The target is a tail fiber assembly protein from Stenotrophomonas, or possibly one domain of it. Its site is a helical stretch near the N-terminus, together with nearby loops.

Target sequence: MASLPEGLLQQIAADEARRERSQLLRASDWTQAPDSPLAQEAKLAWAVYRQELRDMPEKAGFPSCAWPVPPALPEGAAVQERAPLQN

Starting sequence of the 79-residue minibinder: SRRRKIRRIRRLLRRKARRYFKGFGRRGRRFRNRVYRRLVRIYPKLIDRMSLEAISRQADELFAKAAALAAKRYPPSAQ

Predicted starting complex, target first:
Amino acid sequence: MASLPEGLLQQIAADEARRERSQLLRASDWTQAPDSPLAQEAKLAWAVYRQELRDMPEKAGFPSCAWPVPPALPEGAAVQERAPLQN
Amino acid sequence: SRRRKIRRIRRLLRRKARRYFKGFGRRGRRFRNRVYRRLVRIYPKLIDRMSLEAISRQADELFAKAAALAAKRYPPSAQ
Repeated sequence: MASLPEGLLQQIAADEARRERSQLLRASDWTQAPDSPLAQEAKLAWAVYRQELRDMPEKAGFPSCAWPVPPALPEGAAVQERAPLQN
Repeated sequence: SRRRKIRRIRRLLRRKARRYFKGFGRRGRRFRNRVYRRLVRIYPKLIDRMSLEAISRQADELFAKAAALAAKRYPPSAQ
């Protein structure tokens, strides 16, 4: 009878994944701003990526499922996208 | 005593957390800390039902699984 809650590690891992997802969404908000310097096709690619991030918690196997890959970025922007998560 | 058993549980959990997560980067250590904090809240509620030996054995199994999961999500850098 005395035991750890079922699914404890999965719950903790899912919570961490949600925090990471939120950080990636915030780091890419600039791609959707009205004055974003991105070309229209790049803006759409980032929108697809961001939608894949929003959908992750409902995918089978979350949080162990594959993470979406962000679109290629102009030089400099890639550092901004990953800096908070790599610290 | 009950208070002494709780202190021993916290100490063993801290040692295991450090041992199983040796070599992990910041993201892995954050996950380690969250696992540790949950166990420190749970096991004191179980001290009347579990021996220190049983707690230690169960914690070894959990931290081994946690480290394996973390290694897949936050692989140690080449450190």

On the target, the site ran from Ala2, Ser3, Leu4 and Pro5 in a loop, across helical Leu8, Leu9, Ile12 and Ala13, to the charged Asp15, Glu16, Arg19 and Glu20. The binder faced it with its second and third helices. All structures and outcomes here were computed, and no statement about binding was checked by experiment. Each mutant was compared with the parent sequence, meaning the best design up to that point. Mutations always refer to the binder.

The first mutant combined Arg34→Glu in helix 2 with Arg73→Ser in helix 3, and it was expected to be a weaker binder. Arg34 had formed a salt bridge with target Glu16, and Arg73 one with target Glu20. The mutant could not be placed reliably on the target. Removing positive charge and adding an acid opposite this acidic patch was a likely cause, though the two mutations could not be separated.

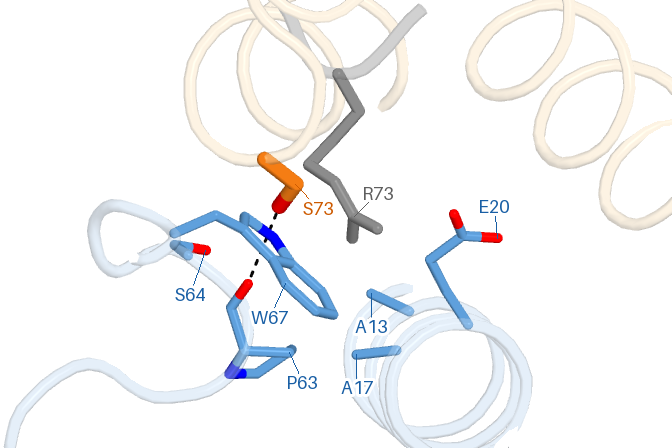
Arg73→Ser near target Glu20 and Trp67, with the old side chain gray, the new one orange and target residues blue. Throughout, dashed lines are the polar contacts of just the one model drawn; some don't hold up in repeat predictions, and the text doesn't count them.

Leu39→Ile, in helix 2, had a neutral predicted effect. The leucine had rested against target Leu4, whereas isoleucine only grazed Leu4 and Leu8. A similarly sized aliphatic residue seemed to suffice, even with a looser fit.

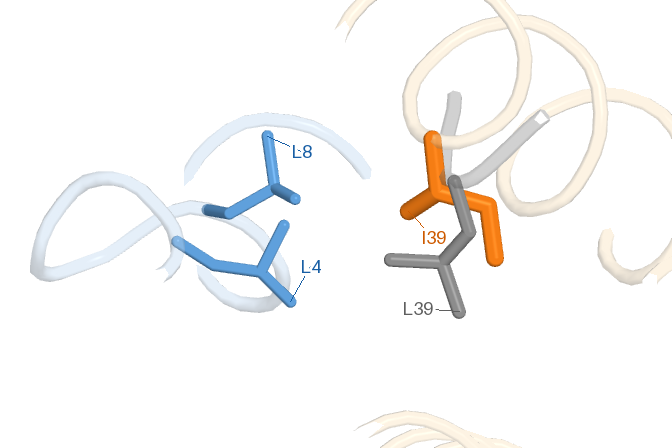
Leu39→Ile beside target Leu4 and Leu8.

Arg26→Met, also in helix 2, was expected neither to help nor to hurt. The arginine had only brushed the target's terminal Asn87, and methionine made no lasting contact, suggesting that this position contributed little.

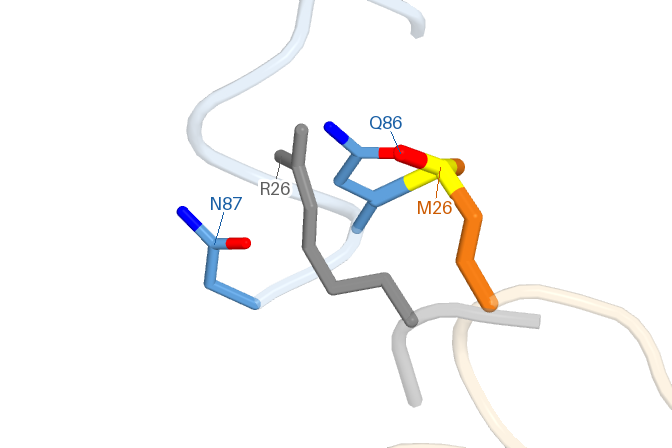
Arg26→Met near target Gln86 and Asn87.

Val35→Ile in helix 2, paired with Tyr74→Lys in the loop after helix 3, left predicted binding about the same. Isoleucine, β-branched like valine, kept the contacts with target Leu9 and Ile12. Lysine lost the tyrosine's faint contact with target Glu16 and Glu20. Binder Pro75 and Pro76 settled against target Trp67, perhaps offsetting the loss of Arg73's salt bridge and of binder Leu69's contact with target Ala13.

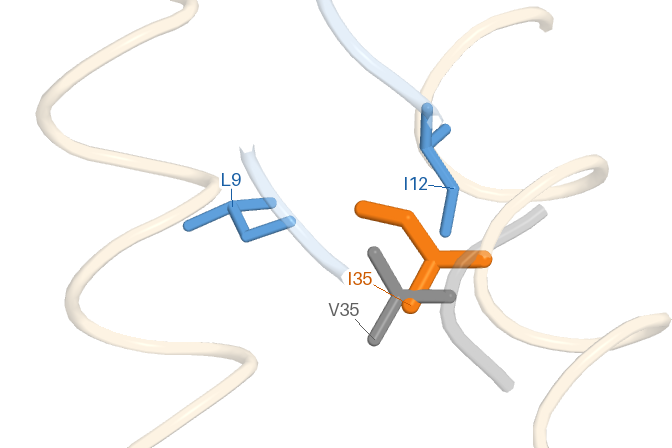
Val35→Ile beside target Leu9 and Ile12.

Leu39→Phe was expected to hurt. Where leucine had met target Leu4, the aromatic replacement left the model without a dependable binding arrangement. Since isoleucine had been tolerated, the ring's size or shape was the probable difficulty.

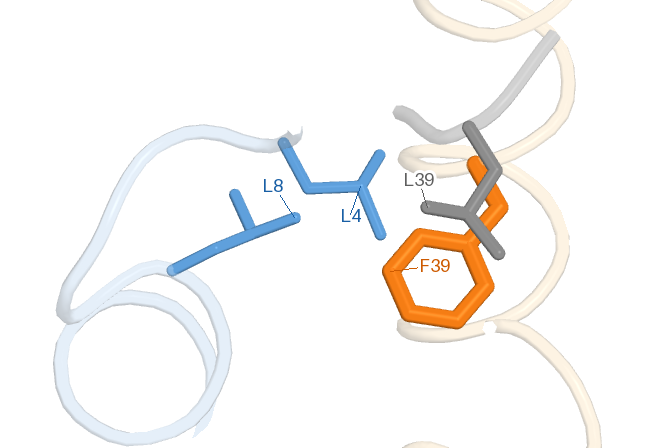
Leu39→Phe with target Leu4 and Leu8.

For Ala66→Ser in helix 3, the predicted effect was negative. Alanine had sat against target Leu9, which serine hardly reached. A hydroxyl is a poor partner for a leucine side chain, and a new contact between binder Phe31 and target Glu16 apparently did not compensate.

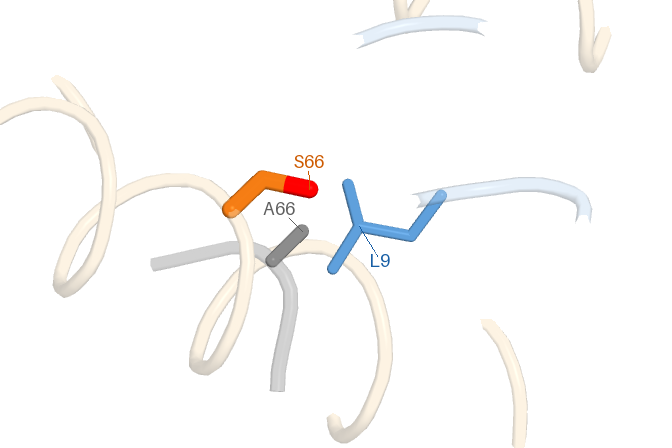
Ala66→Ser opposite target Leu9.

Ile42→Leu in helix 2 was expected to bind about as well as the parent sequence. Leucine preserved the contacts with target Leu4 and Pro5 and added Leu8. Elsewhere, gains and losses seemed to balance: binder Leu46 reached target Ser3, for example, while binder Leu62 left target Leu4.

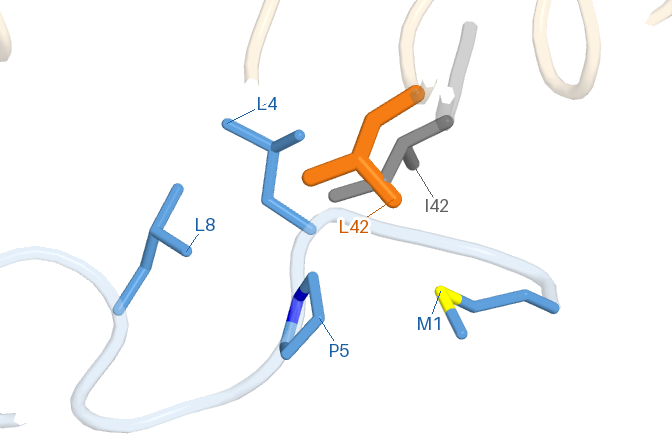
Ile42→Leu among target Leu4, Pro5 and Leu8.

The Val35→Phe mutant was expected to be a much weaker binder. Valine had fitted against target Leu9 and Ile12, but with phenylalanine no trustworthy complex emerged. The space between the helices probably had room for isoleucine's extra carbon and too little for a ring.

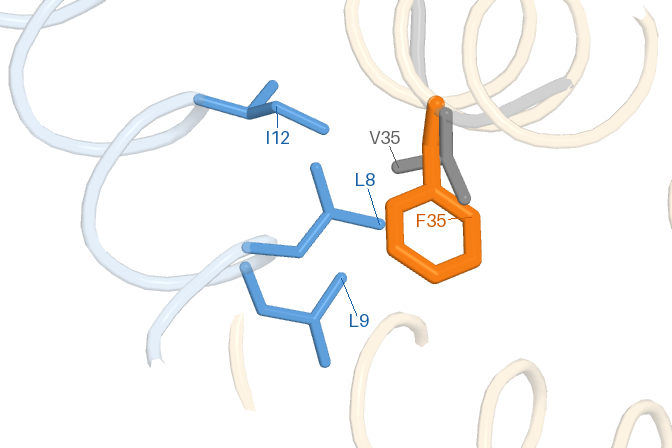
Val35→Phe overlaid on the parent's pose, with target Leu8, Leu9 and Ile12.

Phe31→Leu in helix 2 had a negative predicted effect. The ring had covered target Ile12 and Ala13, and the binder's placement became uncertain without it. Leucine kept the hydrophobic character but may have been too small to span that surface.

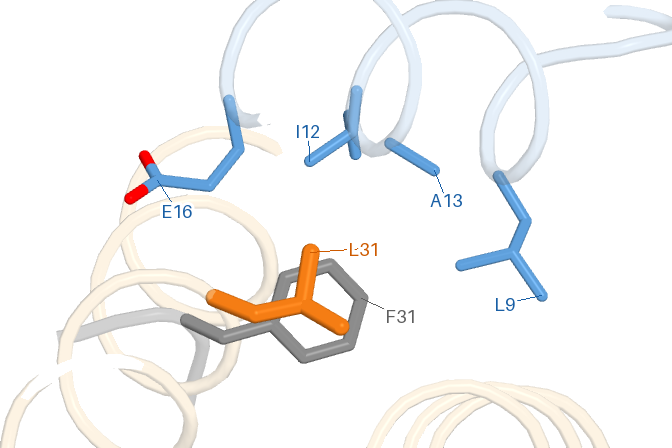
Phe31→Leu facing target Ile12, Ala13 and Glu16.

Tyr43→Phe in helix 2 was expected to help, and this mutant became the parent sequence. Both rings lay against target Leu4, so removing the hydroxyl may simply have suited a nonpolar neighbor. The interface also shifted. Binder Gln58 traded its packing against target Leu4 for contact with Ser3 and a hydrogen bond to the Ala2 backbone. Binder Phe31 reached target Glu16, while binder Val35 and Leu62 drew away from target Leu9.

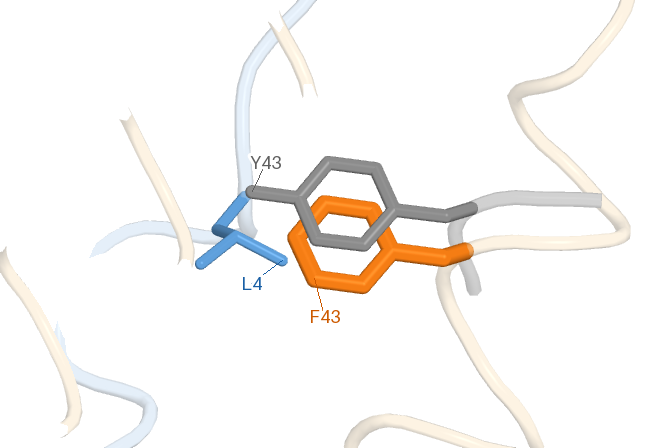
Tyr43→Phe beside target Leu4.

Together, Val35→Leu and Ile42→Thr were expected to hurt badly. Position 35 only skimmed target Ile12, both before and after. Isoleucine at 42 now touched target Pro5 and Leu8, whereas the smaller, more polar threonine kept only Pro5. Gln58 also lost its hydrogen bond to target Ala2. Poorer hydrophobic coverage was a plausible cause, but neither mutation was tested alone.

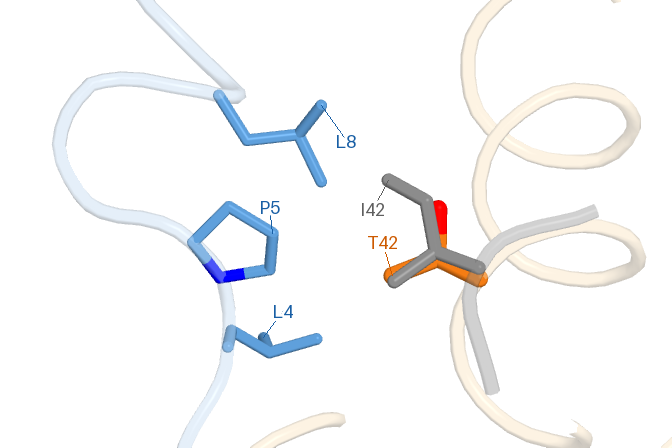
Ile42→Thr near target Leu4, Pro5 and Leu8.

Phe63→Leu and Leu69→Tyr, both in helix 3, gave what was expected to be a stronger binder, and both were carried into the new parent sequence. Binder position 63 had no stable target contact with either residue. At 69, leucine had touched target Leu9 and Ala13, and the longer tyrosine stretched from Ala13 to Pro63 in a target loop. Binder Arg38 also gained a salt bridge with target Asp15, and binder Leu62 met target Leu8. Tyrosine was the more visible change, but an indirect contribution from Leu63 remained possible.

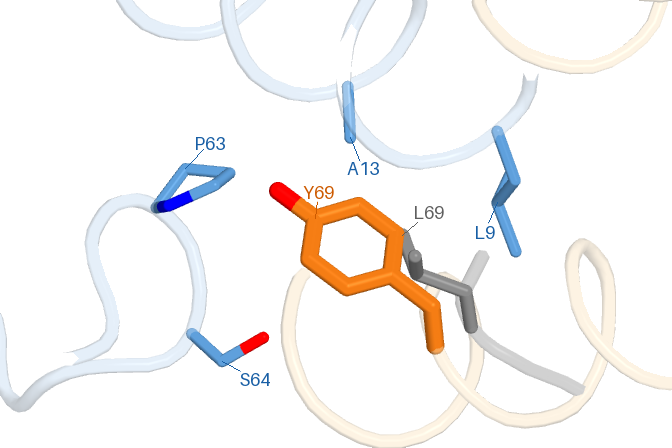
Leu69→Tyr with target Leu9, Ala13 and Pro63.

The predicted effect of Arg34→Phe was negative. Arginine had paired with target Glu16 despite lying close to the like-charged target Arg19. Phenylalanine lay across both and added Ile12 and Asp15, but could form no salt bridge. Although binder Arg73 and Tyr74 took up polar contacts with Glu16, binder Phe31 lost target Ile12 and Ala13, and binder Leu39 lost target Leu4. Broader contact at 34 seemed a poor trade for charge pairing and the neighboring packing.

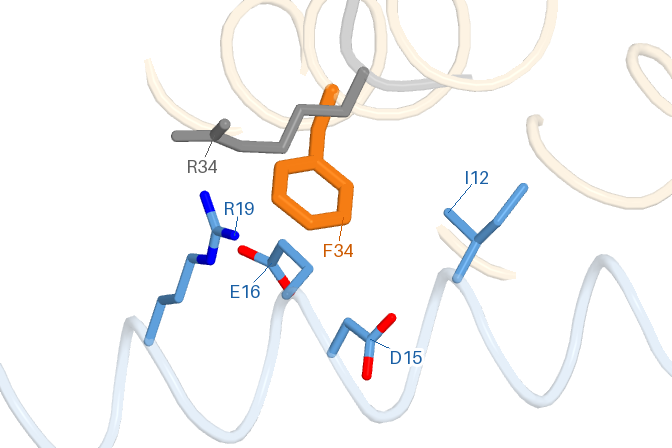
Arg34→Phe over target Ile12, Asp15, Glu16 and Arg19.

A mutant with Phe31→Arg and, in helix 3, Ala54→Val was expected to bind far more weakly. Phe31 had spanned target Ile12, Ala13 and Glu16, while Ala54 had no persistent target contact. No reliable complex was found. Losing the ring was the likelier cause, given the leucine result at 31, although valine could also have disturbed the binder's helix.

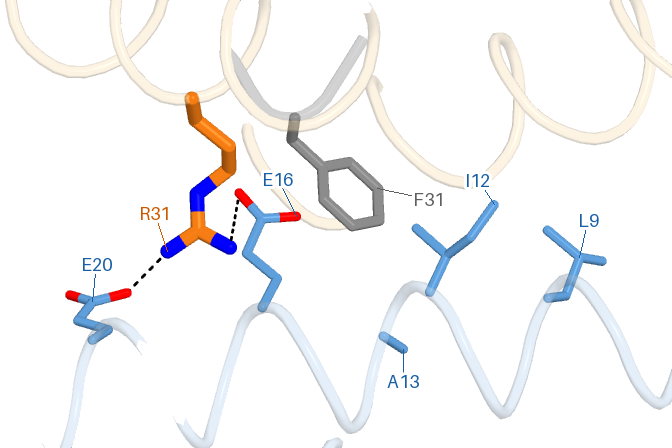
Phe31→Arg near target Ile12, Ala13, Glu16 and Glu20.

Arg27→Ala with Arg38→Gly, both in helix 2, had a strongly negative predicted effect. Arg27 had formed a salt bridge with target Glu20. Arg38 had lain along target Leu8 and Ile12, hydrogen-bonded to Gln11 and paired with Asp15. Without these side chains the binder found no well-defined position. Glycine may also have loosened the helix, and each mutation's share was unknown.

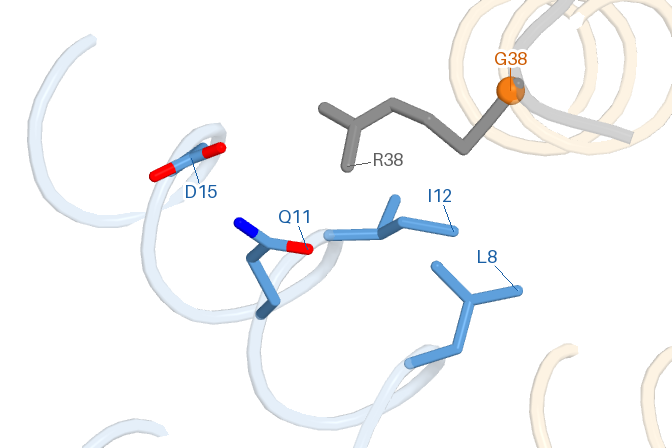
Arg38→Gly superimposed on the parent's pose, with target Leu8, Gln11, Ile12 and Asp15.

Phe43→His and Leu46→Glu, near the end of helix 2, were expected to weaken binding greatly. Histidine did not hold the phenylalanine's contact with target Leu4. Leu46 had lightly touched target Ser3 and Leu4, and glutamate stayed near only Ser3. Arg38 lost its salt bridge with target Asp15, though binder Arg30 gained one with target Glu16. Polar groups beside the target's Leu4 were probably unfavorable, but either mutation could have been responsible.

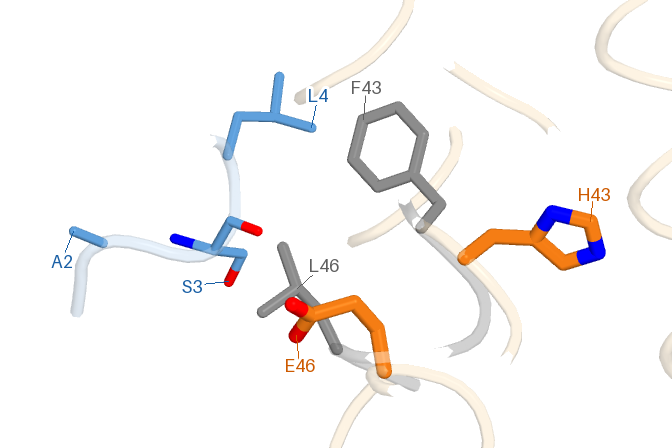
Leu46→Glu and Phe43→His near target Ala2, Ser3 and Leu4.

Phe43→Leu made little predicted difference, and the parent sequence was kept. Leucine also failed to hold target Leu4, but binder Leu46 took over that contact, and binder Arg49 hydrogen-bonded to the target's Ser3 backbone. Binder Ile42 and Leu62 lost target Leu8. The ring at 43 thus seemed dispensable when a hydrophobic neighbor could cover Leu4.

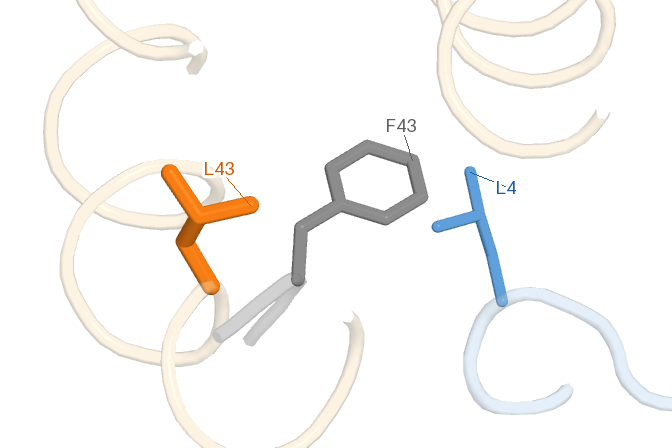
Phe43→Leu near target Leu4.

Arg38→Phe was expected to hurt severely. Arginine had offered its aliphatic stem to target Leu8 and Ile12 and its charged tip to Gln11 and Asp15. With phenylalanine, the model reached no convincing complex. A ring could not supply those polar interactions, which suggested that this position needed more than hydrophobic bulk.

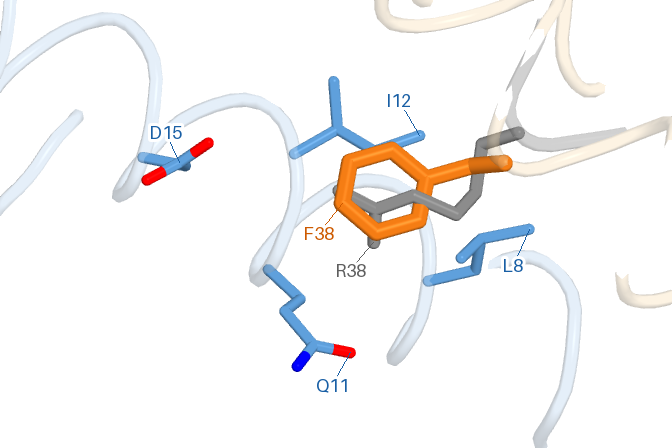
Arg38→Phe with target Leu8, Gln11, Ile12 and Asp15.

The best design overall carried Tyr43→Phe, Phe63→Leu and Leu69→Tyr. It was expected to be a much stronger binder than the starting sequence, and its interface was modelled with confidence.

Final sequence: SRRRKIRRIRRLLRRKARRYFKGFGRRGRRFRNRVYRRLVRIFPKLIDRMSLEAISRQADELLAKAAAYAAKRYPPSAQ

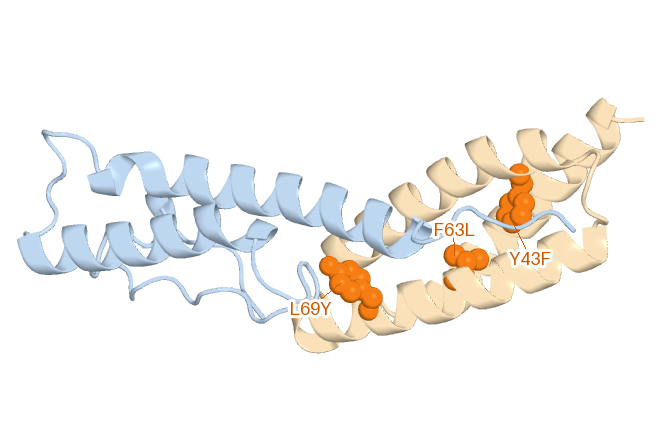
The final complex, with the target pale blue, the binder pale orange and side chains that differ from the start as orange spheres.

For this target, the predictions favored a well-fitted hydrophobic face with arginines along its acidic border. The clearest preferences were Arg38, reaching target Gln11 and Asp15 across Leu8 and Ile12; Arg34, pairing with target Glu16; and Phe31, covering target Ile12 and Ala13. Binder Arg27 and Arg73 paired with target Glu20, though neither was tested alone.

Around the target's Leu4, Pro5, Leu8 and Leu9, the predictions favored valine or isoleucine at binder position 35, leucine or isoleucine at 39 and 42, phenylalanine or leucine at 43, and alanine over serine at 66. Binder Gln58 hydrogen-bonded to the backbone of the target's N-terminal loop, and Tyr69, favored together with Leu63, extended the interface to target Pro63. The changes to avoid, by these predictions, were bulky rings at 35 and 39, loss of the ring at 31, and replacement of the arginines at 34 and 38. Polar residues at 42, 43 and 46 also looked unfavorable, although that evidence came only from double mutants.